Scientist: The target is a PadR family transcriptional regulator from Lactobacillaceae.

Target sequence: MIQDISSQILKGILQGIMLLILDQQPEYGYGLGRKLNDYGLVAIPKGTIYPLLTTMEKRGLIEGRIQSSPAGPDRKYYFITAAGITAKNEFTNEWRQLENVVNKLLDKESKK

Starting minibinder: ENFKKRFLKLVKKPGGEELFDKMYDFAENLVEETDDEDIIYKRAFDFLNKHEDYFENEEYLEYAYEILAEVIKMFQKIKKAQ

Structure prediction before any mutation:
Amino acid sequence: MIQDISSQILKGILQGIMLLILDQQPEYGYGLGRKLNDYGLVAIPKGTIYPLLTTMEKRGLIEGRIQSSPAGPDRKYYFITAAGITAKNEFTNEWRQLENVVNKLLDKESKK
Amino acid sequence: ENFKKRFLKLVKKPGGEELFDKMYDFAENLVEETDDEDIIYKRAFDFLNKHEDYFENEEYLEYAYEILAEVIKMFQKIKKAQ
């Protein structure tokens, strides 16, 4: 489980991970936090997730829509946009390139 | 509904109006201090999280944060128009 990933590493990839999740289905902020935890990214601070959602929305990568809740306050669900899908695909390509570099270096380490 | 009325629906203990007034002033000052959106919205969430005992649960806190983000966006528009 990737429970204790450095906050610096997470800053670089968290937007991409959130876009990957939202491409699967819309989520509200608390629900997105639970989904990240289910994928093994536990203990991501709320003070990281909610502000990032706000800036992603302002950049046009996601769109918030208010949905009624029968049991509490209305919820703002986030839907990925066309621009968000483009950014998600760019992240995926960048991740694959980085993965290749890291894997090559790890292969050399095993041959010490 | 206006920002204050919406906010007070989320507060479970006395002092919600005073908290809203503090929040409103905080948002105005924050927007005047910096244009860095990552700093702005992180500090906005941190402000409300320090007062999480005013809210029934995290879903209420999330909606309070959304109200504060709307207030901040209002002040950002005012600043941009100047």

Colleague: All structures and binding effects here are computed rather than measured, so they may be mistaken.

Scientist: Is the binder's E37I variant predicted to strengthen or weaken binding to the target?

Colleague: Predicted to weaken it. E37, in the binder's third helix, lies against target K58 and forms a salt bridge with it. With isoleucine there, the binder has no reliable placement. An uncharged side chain cannot pair with lysine, which may explain the loss. E37 stays.

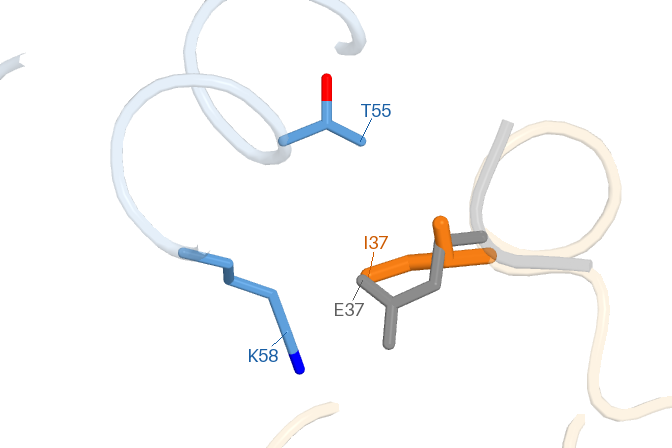
E37I overlaid on the earlier pose near target T55 and K58, with the old side chain gray, the new one orange and target residues blue. Here and below, any dashes link polar atoms that lie close in one sampled model; only those that persist from model to model count as bonds in the text.

Scientist: Say whether F45V hurts or helps binding.

Colleague: It helps greatly in the prediction. F45, also in helix 3, rests against target K46, G47, Y50 and P51, whereas valine only grazes G47. The binder shifts: its R6 reaches target I66 and its K9 pairs with target D74, while its E37 leaves target K58 and its Y41 leaves target T54. Perhaps the bulky ring obstructs a better fit. This variant becomes the parent sequence, the one further replacements build on.

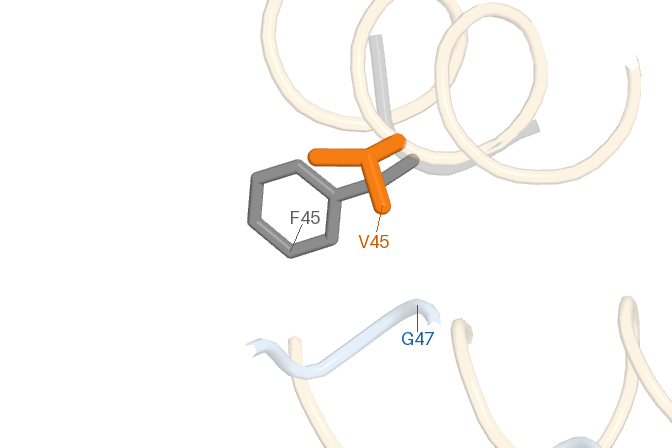
F45V beside target G47, with the old binder superimposed on the new pose.

Scientist: Is binding gained or reduced with Y65D and K73Q together?

Colleague: Predicted binding is sharply reduced. In helix 4, Y65 lies against target K46 and Y50, while K73 touches target T54 and hydrogen-bonds to T55. The new aspartate pairs with target K46, and the glutamine bonds to target T54 and the backbone of Y50. The binder moves, losing salt bridges from its D38 and E58 to target K11 and K46. The new polar contacts apparently do not compensate, though neither replacement can be blamed alone.

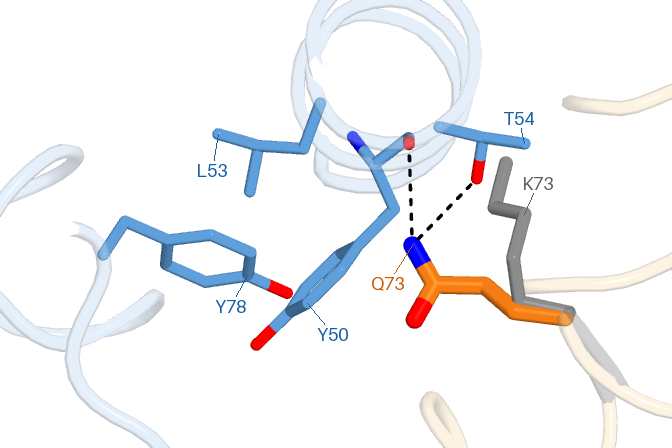
K73Q near target Y50, L53, T54 and Y78, with the old binder superimposed on the new pose.

Scientist: So if I introduce K9I, does binding go down?

Colleague: Yes, it is predicted to drop steeply. K9, in helix 1, touches target D74 and forms a salt bridge with it. The isoleucine variant finds no convincing binding position, suggesting that this arrangement relies on the charge pair with the target's loop.

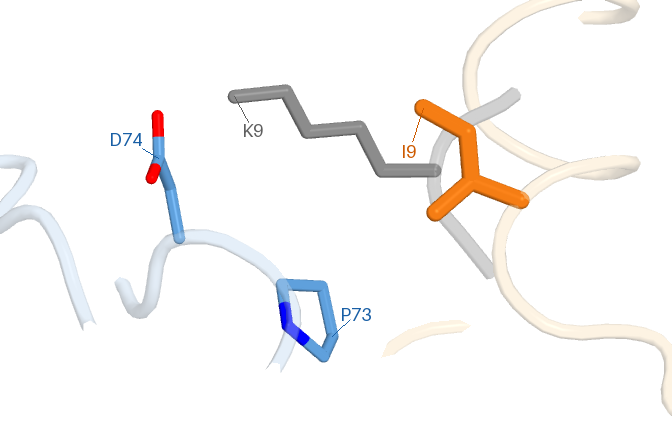
K9I near target P73 and D74.

Scientist: Is Y41A predicted to strengthen or weaken binding?

Colleague: Predicted to weaken it greatly. Y41, in helix 3, rests on target P51, and with alanine the binder's placement becomes uncertain. Aromatic rings fit well against proline, and a methyl group is probably too small to cover that surface.

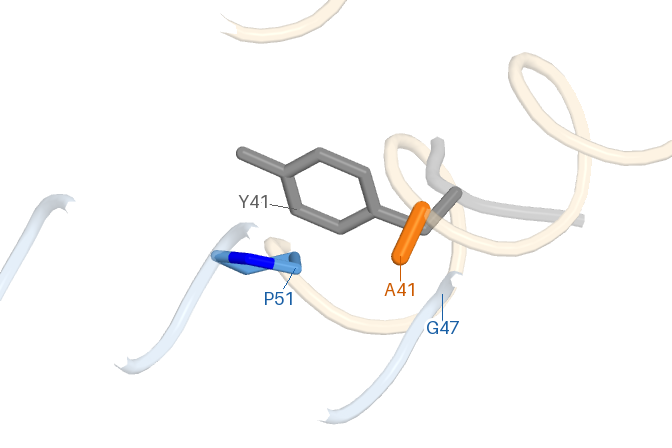
Y41A near target G47 and P51.

Scientist: Does Y63F hurt or help?

Colleague: It hurts predicted binding badly. Y63, in helix 4, contacts target Y28 and P73 and hydrogen-bonds to R75. Phenylalanine lacks only the hydroxyl, yet no dependable complex emerges. In this pose, a ring here may need that hydrogen bond to hold it in place.

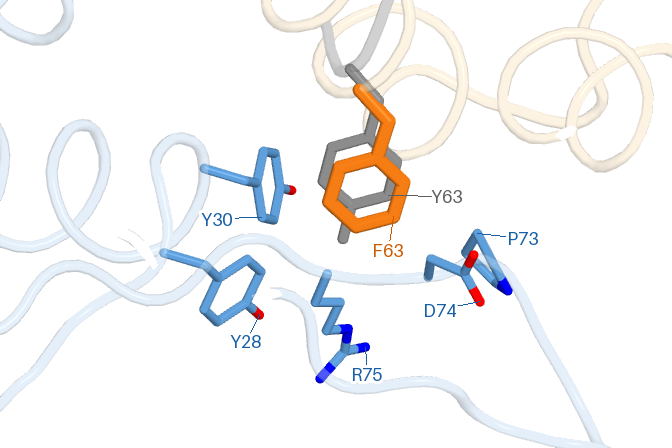
Y63F among target Y28, Y30, P73, D74 and R75.

Scientist: Is binding gained or reduced with Y60S plus E62K?

Colleague: Much reduced, in the prediction. In helix 4, Y60 touches target P73, while E62 sits against target Y30, K46 and Y50, pairing with the lysine and hydrogen-bonding to Y50. The variant has no settled position. Putting a positive charge beside target K46 could cause repulsion, but the lost ring may matter too.

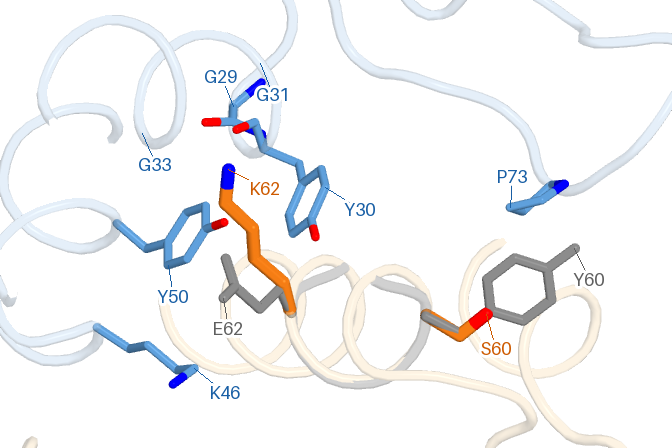
E62K and Y60S overlaid on the earlier pose near target G29, Y30, G31, G33, K46, Y50 and P73.

Scientist: If I introduce E66N, does binding go down?

Colleague: No, predicted binding rises substantially. E66, in helix 4, touches target Y50 and Y78 and hydrogen-bonds to the latter. The shorter, neutral asparagine lies against target K76 instead, and the binder shifts. Its E37 regains the salt bridge to target K58, and its Y41 meets target T54 and bonds to K58, while its R6 and K9 lose their contacts with target I66 and D74. The benefit may come from this overall reseating. The parent sequence now carries F45V and E66N.

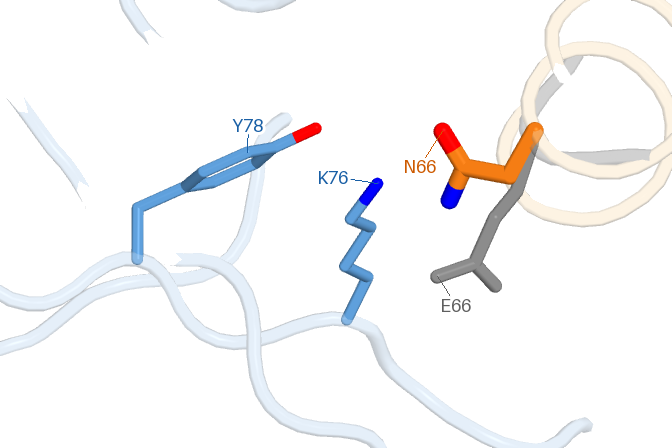
E66N near target K76 and Y78, with the old binder superimposed on the new pose.

Scientist: Is the variant with R43K and Y60E predicted to strengthen or weaken binding?

Colleague: Predicted to weaken it considerably. Position 43, in helix 3, makes no lasting target contact with either side chain. Y60 covers target G72 and P73, whereas glutamate touches only P73. Binder E58 gains a salt bridge to target K46, but other contacts go, including binder E59's hydrogen bond to target Y28. Poorer coverage of the loop is a plausible cause, although R43K cannot be excluded.

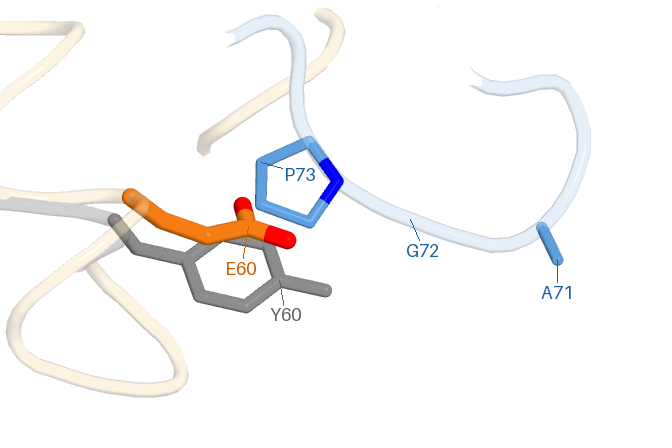
Y60E beside target A71, G72 and P73.

Scientist: Say whether E37W hurts or helps.

Colleague: It hurts severely in the prediction. Tryptophan removes the salt bridge to target K58, and the binder cannot be placed with confidence. Together with E37I, this suggests that the position wants a negative charge more than hydrophobic bulk.

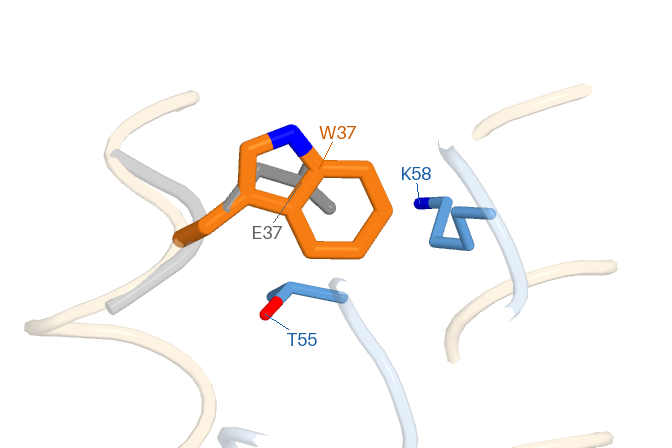
E37W overlaid on the earlier pose near target T55 and K58.

Scientist: Is binding gained or reduced with V45S?

Colleague: Computed binding is greatly reduced. In the parent sequence's current pose, V45 nestles against target K46, G47, Y50 and P51. Serine keeps only P51, and binder E62 and K73 lose their packing against target Y30 and K58, respectively. Serine seems too small and polar for this patch, while phenylalanine may be too large.

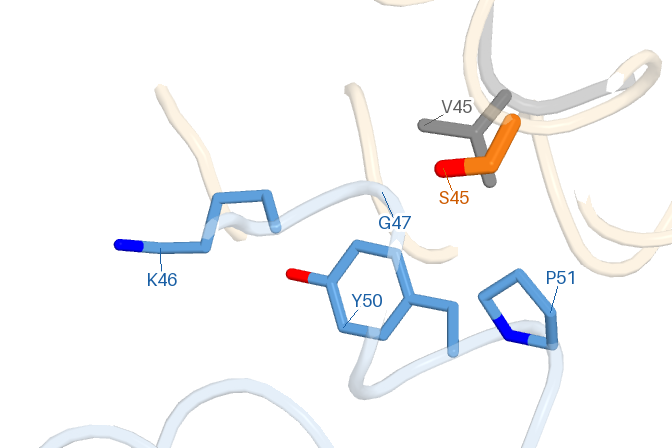
V45S among target K46, G47, Y50 and P51.

Scientist: So if I introduce L10F, does binding go down?

Colleague: Yes, predicted binding falls sharply. L10, in helix 1, only brushes target P73, yet the phenylalanine variant has no trustworthy pose. That slight contact does not explain the result.

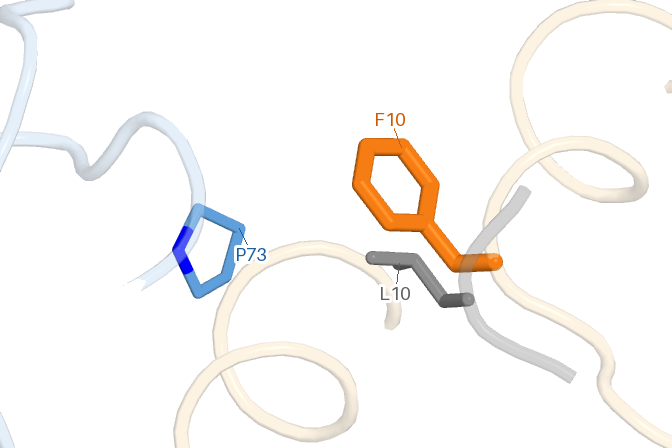
L10F near target P73.

Scientist: Is Y65I expected to strengthen or weaken binding?

Colleague: Expected to weaken it greatly. Y65 lies against target Y50 and hydrogen-bonds to both that residue's backbone and target T54. With isoleucine, the binder's position is unresolved. Tyrosine probably suits this site by offering a ring and a hydroxyl together, which neither isoleucine nor the earlier aspartate does.

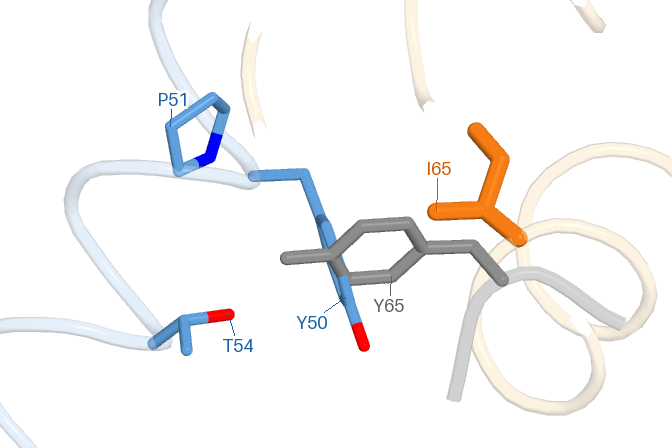
Y65I near target Y50, P51 and T54.

Scientist: Do D38Q and Y60Q together hurt or help?

Colleague: They hurt predicted binding a great deal. D38, in helix 3, forms a salt bridge with target K11, while glutamine there has no stable contact. Q60 keeps target P73 but loses G72. Binder Y41 also loses its bond to target K58, and binder L61 leaves target K46, although binder E58 now pairs with that lysine. Either replacement could be responsible.

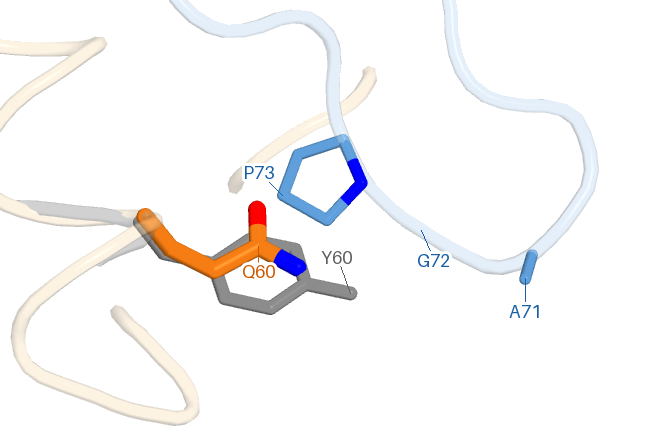
Y60Q beside target A71, G72 and P73.

Scientist: Is binding gained or reduced with L10V and K42Y?

Colleague: Heavily reduced, as modelled. L10 just reaches target P73, and K42, in helix 3, skims target G47 and P51. The variant yields no reliable arrangement. Such faint contacts offer no clear explanation, and the two effects cannot be separated.

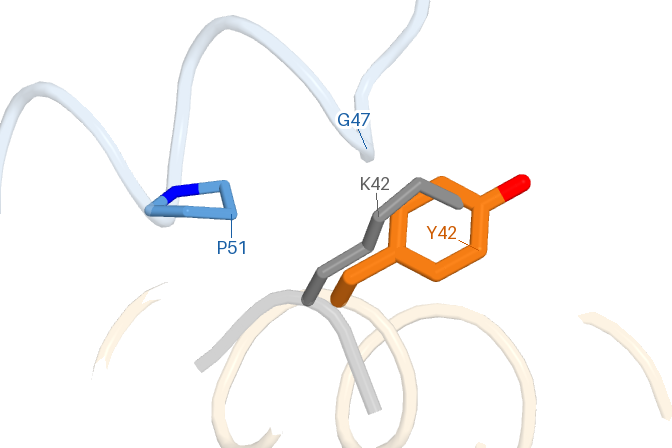
K42Y near target G47 and P51.

Scientist: If I introduce E37D and Y63A, does binding go down?

Colleague: No, it is predicted to go up. Aspartate keeps the salt bridge to target K58 with a shorter side chain. Y63 rests on target I66 and D74, whereas alanine only grazes P73 and D74. Binder Y41 loses its bond to target K58, and binder E62 its packing on target Y30, so the contacts do not explain the gain, and neither replacement earns the credit alone. Unlike in the pose where Y63F does harm, Y63 here has no bond to target R75, which may make it dispensable. Both replacements join the parent sequence.

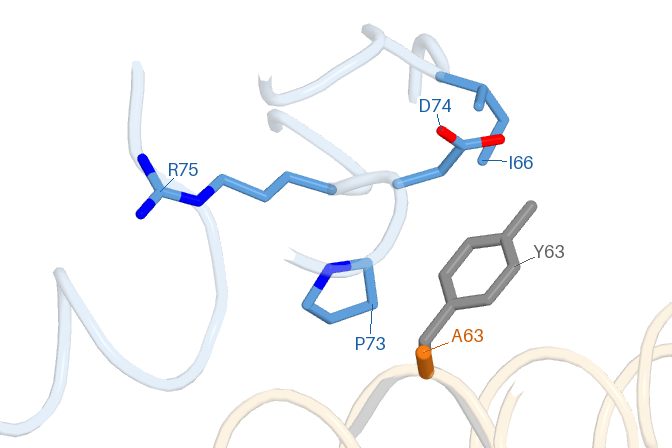
Y63A near target I66, P73, D74 and R75.

Scientist: Is the variant with E58Y and Y60V predicted to strengthen or weaken binding?

Colleague: Predicted to weaken it greatly. E58, in helix 4, lies against target Y30 and K46 and hydrogen-bonds to Y50, while tyrosine retains only Y30. Valine at 60 still touches target P73, but binder L61 loses target K46. The thinner contact around that lysine may be the cause, though the smaller side chain at 60 could contribute.

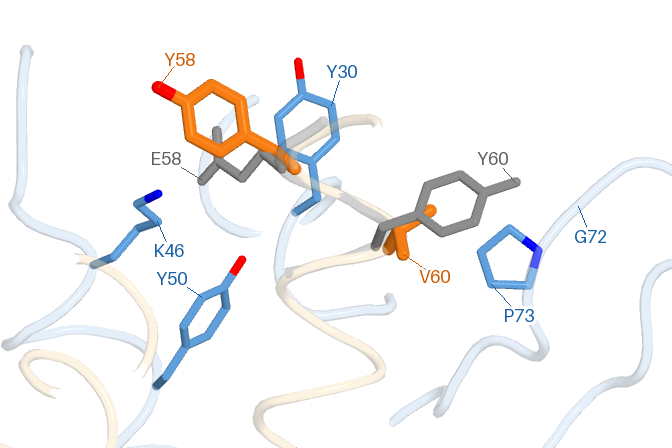
E58Y and Y60V near target Y30, K46, Y50, G72 and P73.

Scientist: Say whether L61D hurts or helps.

Colleague: Neither; predicted binding stays about the same. L61, in helix 4, leans on target K46, and aspartate forms a salt bridge with it instead. Meanwhile, binder E58 loses its contact with that lysine and its hydrogen bond to target Y50. The gain and losses may cancel, and the parent sequence keeps leucine.

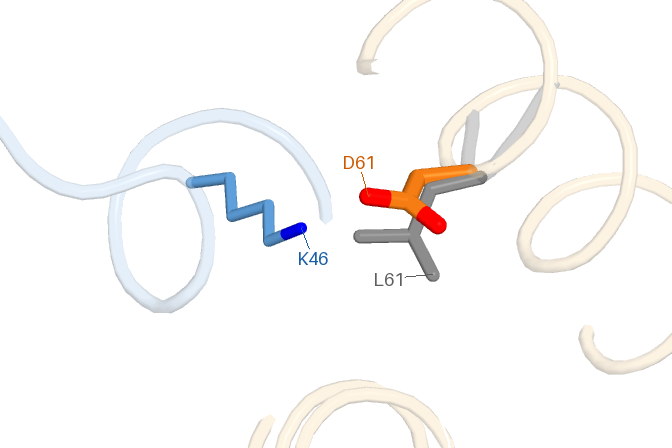
L61D beside target K46.

Scientist: Which design is best overall?

Colleague: The one carrying E37D, F45V, Y63A and E66N. It is predicted to bind far better than the start, with a confidently modelled interface.

Final sequence: ENFKKRFLKLVKKPGGEELFDKMYDFAENLVEETDDDDIIYKRAVDFLNKHEDYFENEEYLEAAYNILAEVIKMFQKIKKAQ

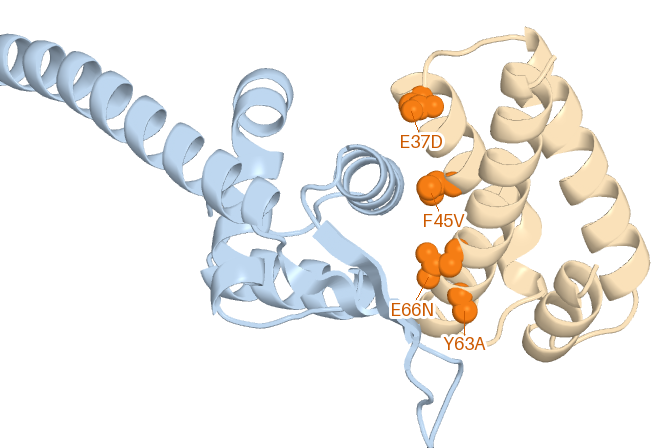
The whole final complex, with the target pale blue, the binder pale orange and side chains that differ from the start as orange spheres.

Scientist: What does this target want from a binder?

Colleague: The predictions favor an interface carried by binder helices 3 and 4. On helix 3, they favor an acidic residue at 37 for target K58, tyrosine at 41 against target P51 and T54, and a compact hydrophobic side chain at 45 against target K46, G47, Y50 and P51.

On helix 4, they favor tyrosine at 65 for target Y50 and T54, and asparagine over glutamate at 66, beside target K76. Binder E58, E59 and E62 supply hydrogen bonds around target Y28, G29, Y30 and Y50, plus a salt bridge to R75, while binder Y60 covers target P73. Binder K73 pairs with target E57, and binder Q76 bonds to target K58. Support for keeping those glutamates, Y60, K73 and Q76 is less direct, since none is replaced alone. Position 61 accepts leucine or aspartate, and 63 can be alanine in the final pose, at least alongside D37.

The predictions argue against hydrophobic residues at 37, phenylalanine or serine at 45, removing the rings at 41 and 65, and phenylalanine at 10. They also caution against judging a replacement by one new contact, because the whole binder can shift and change which contacts matter.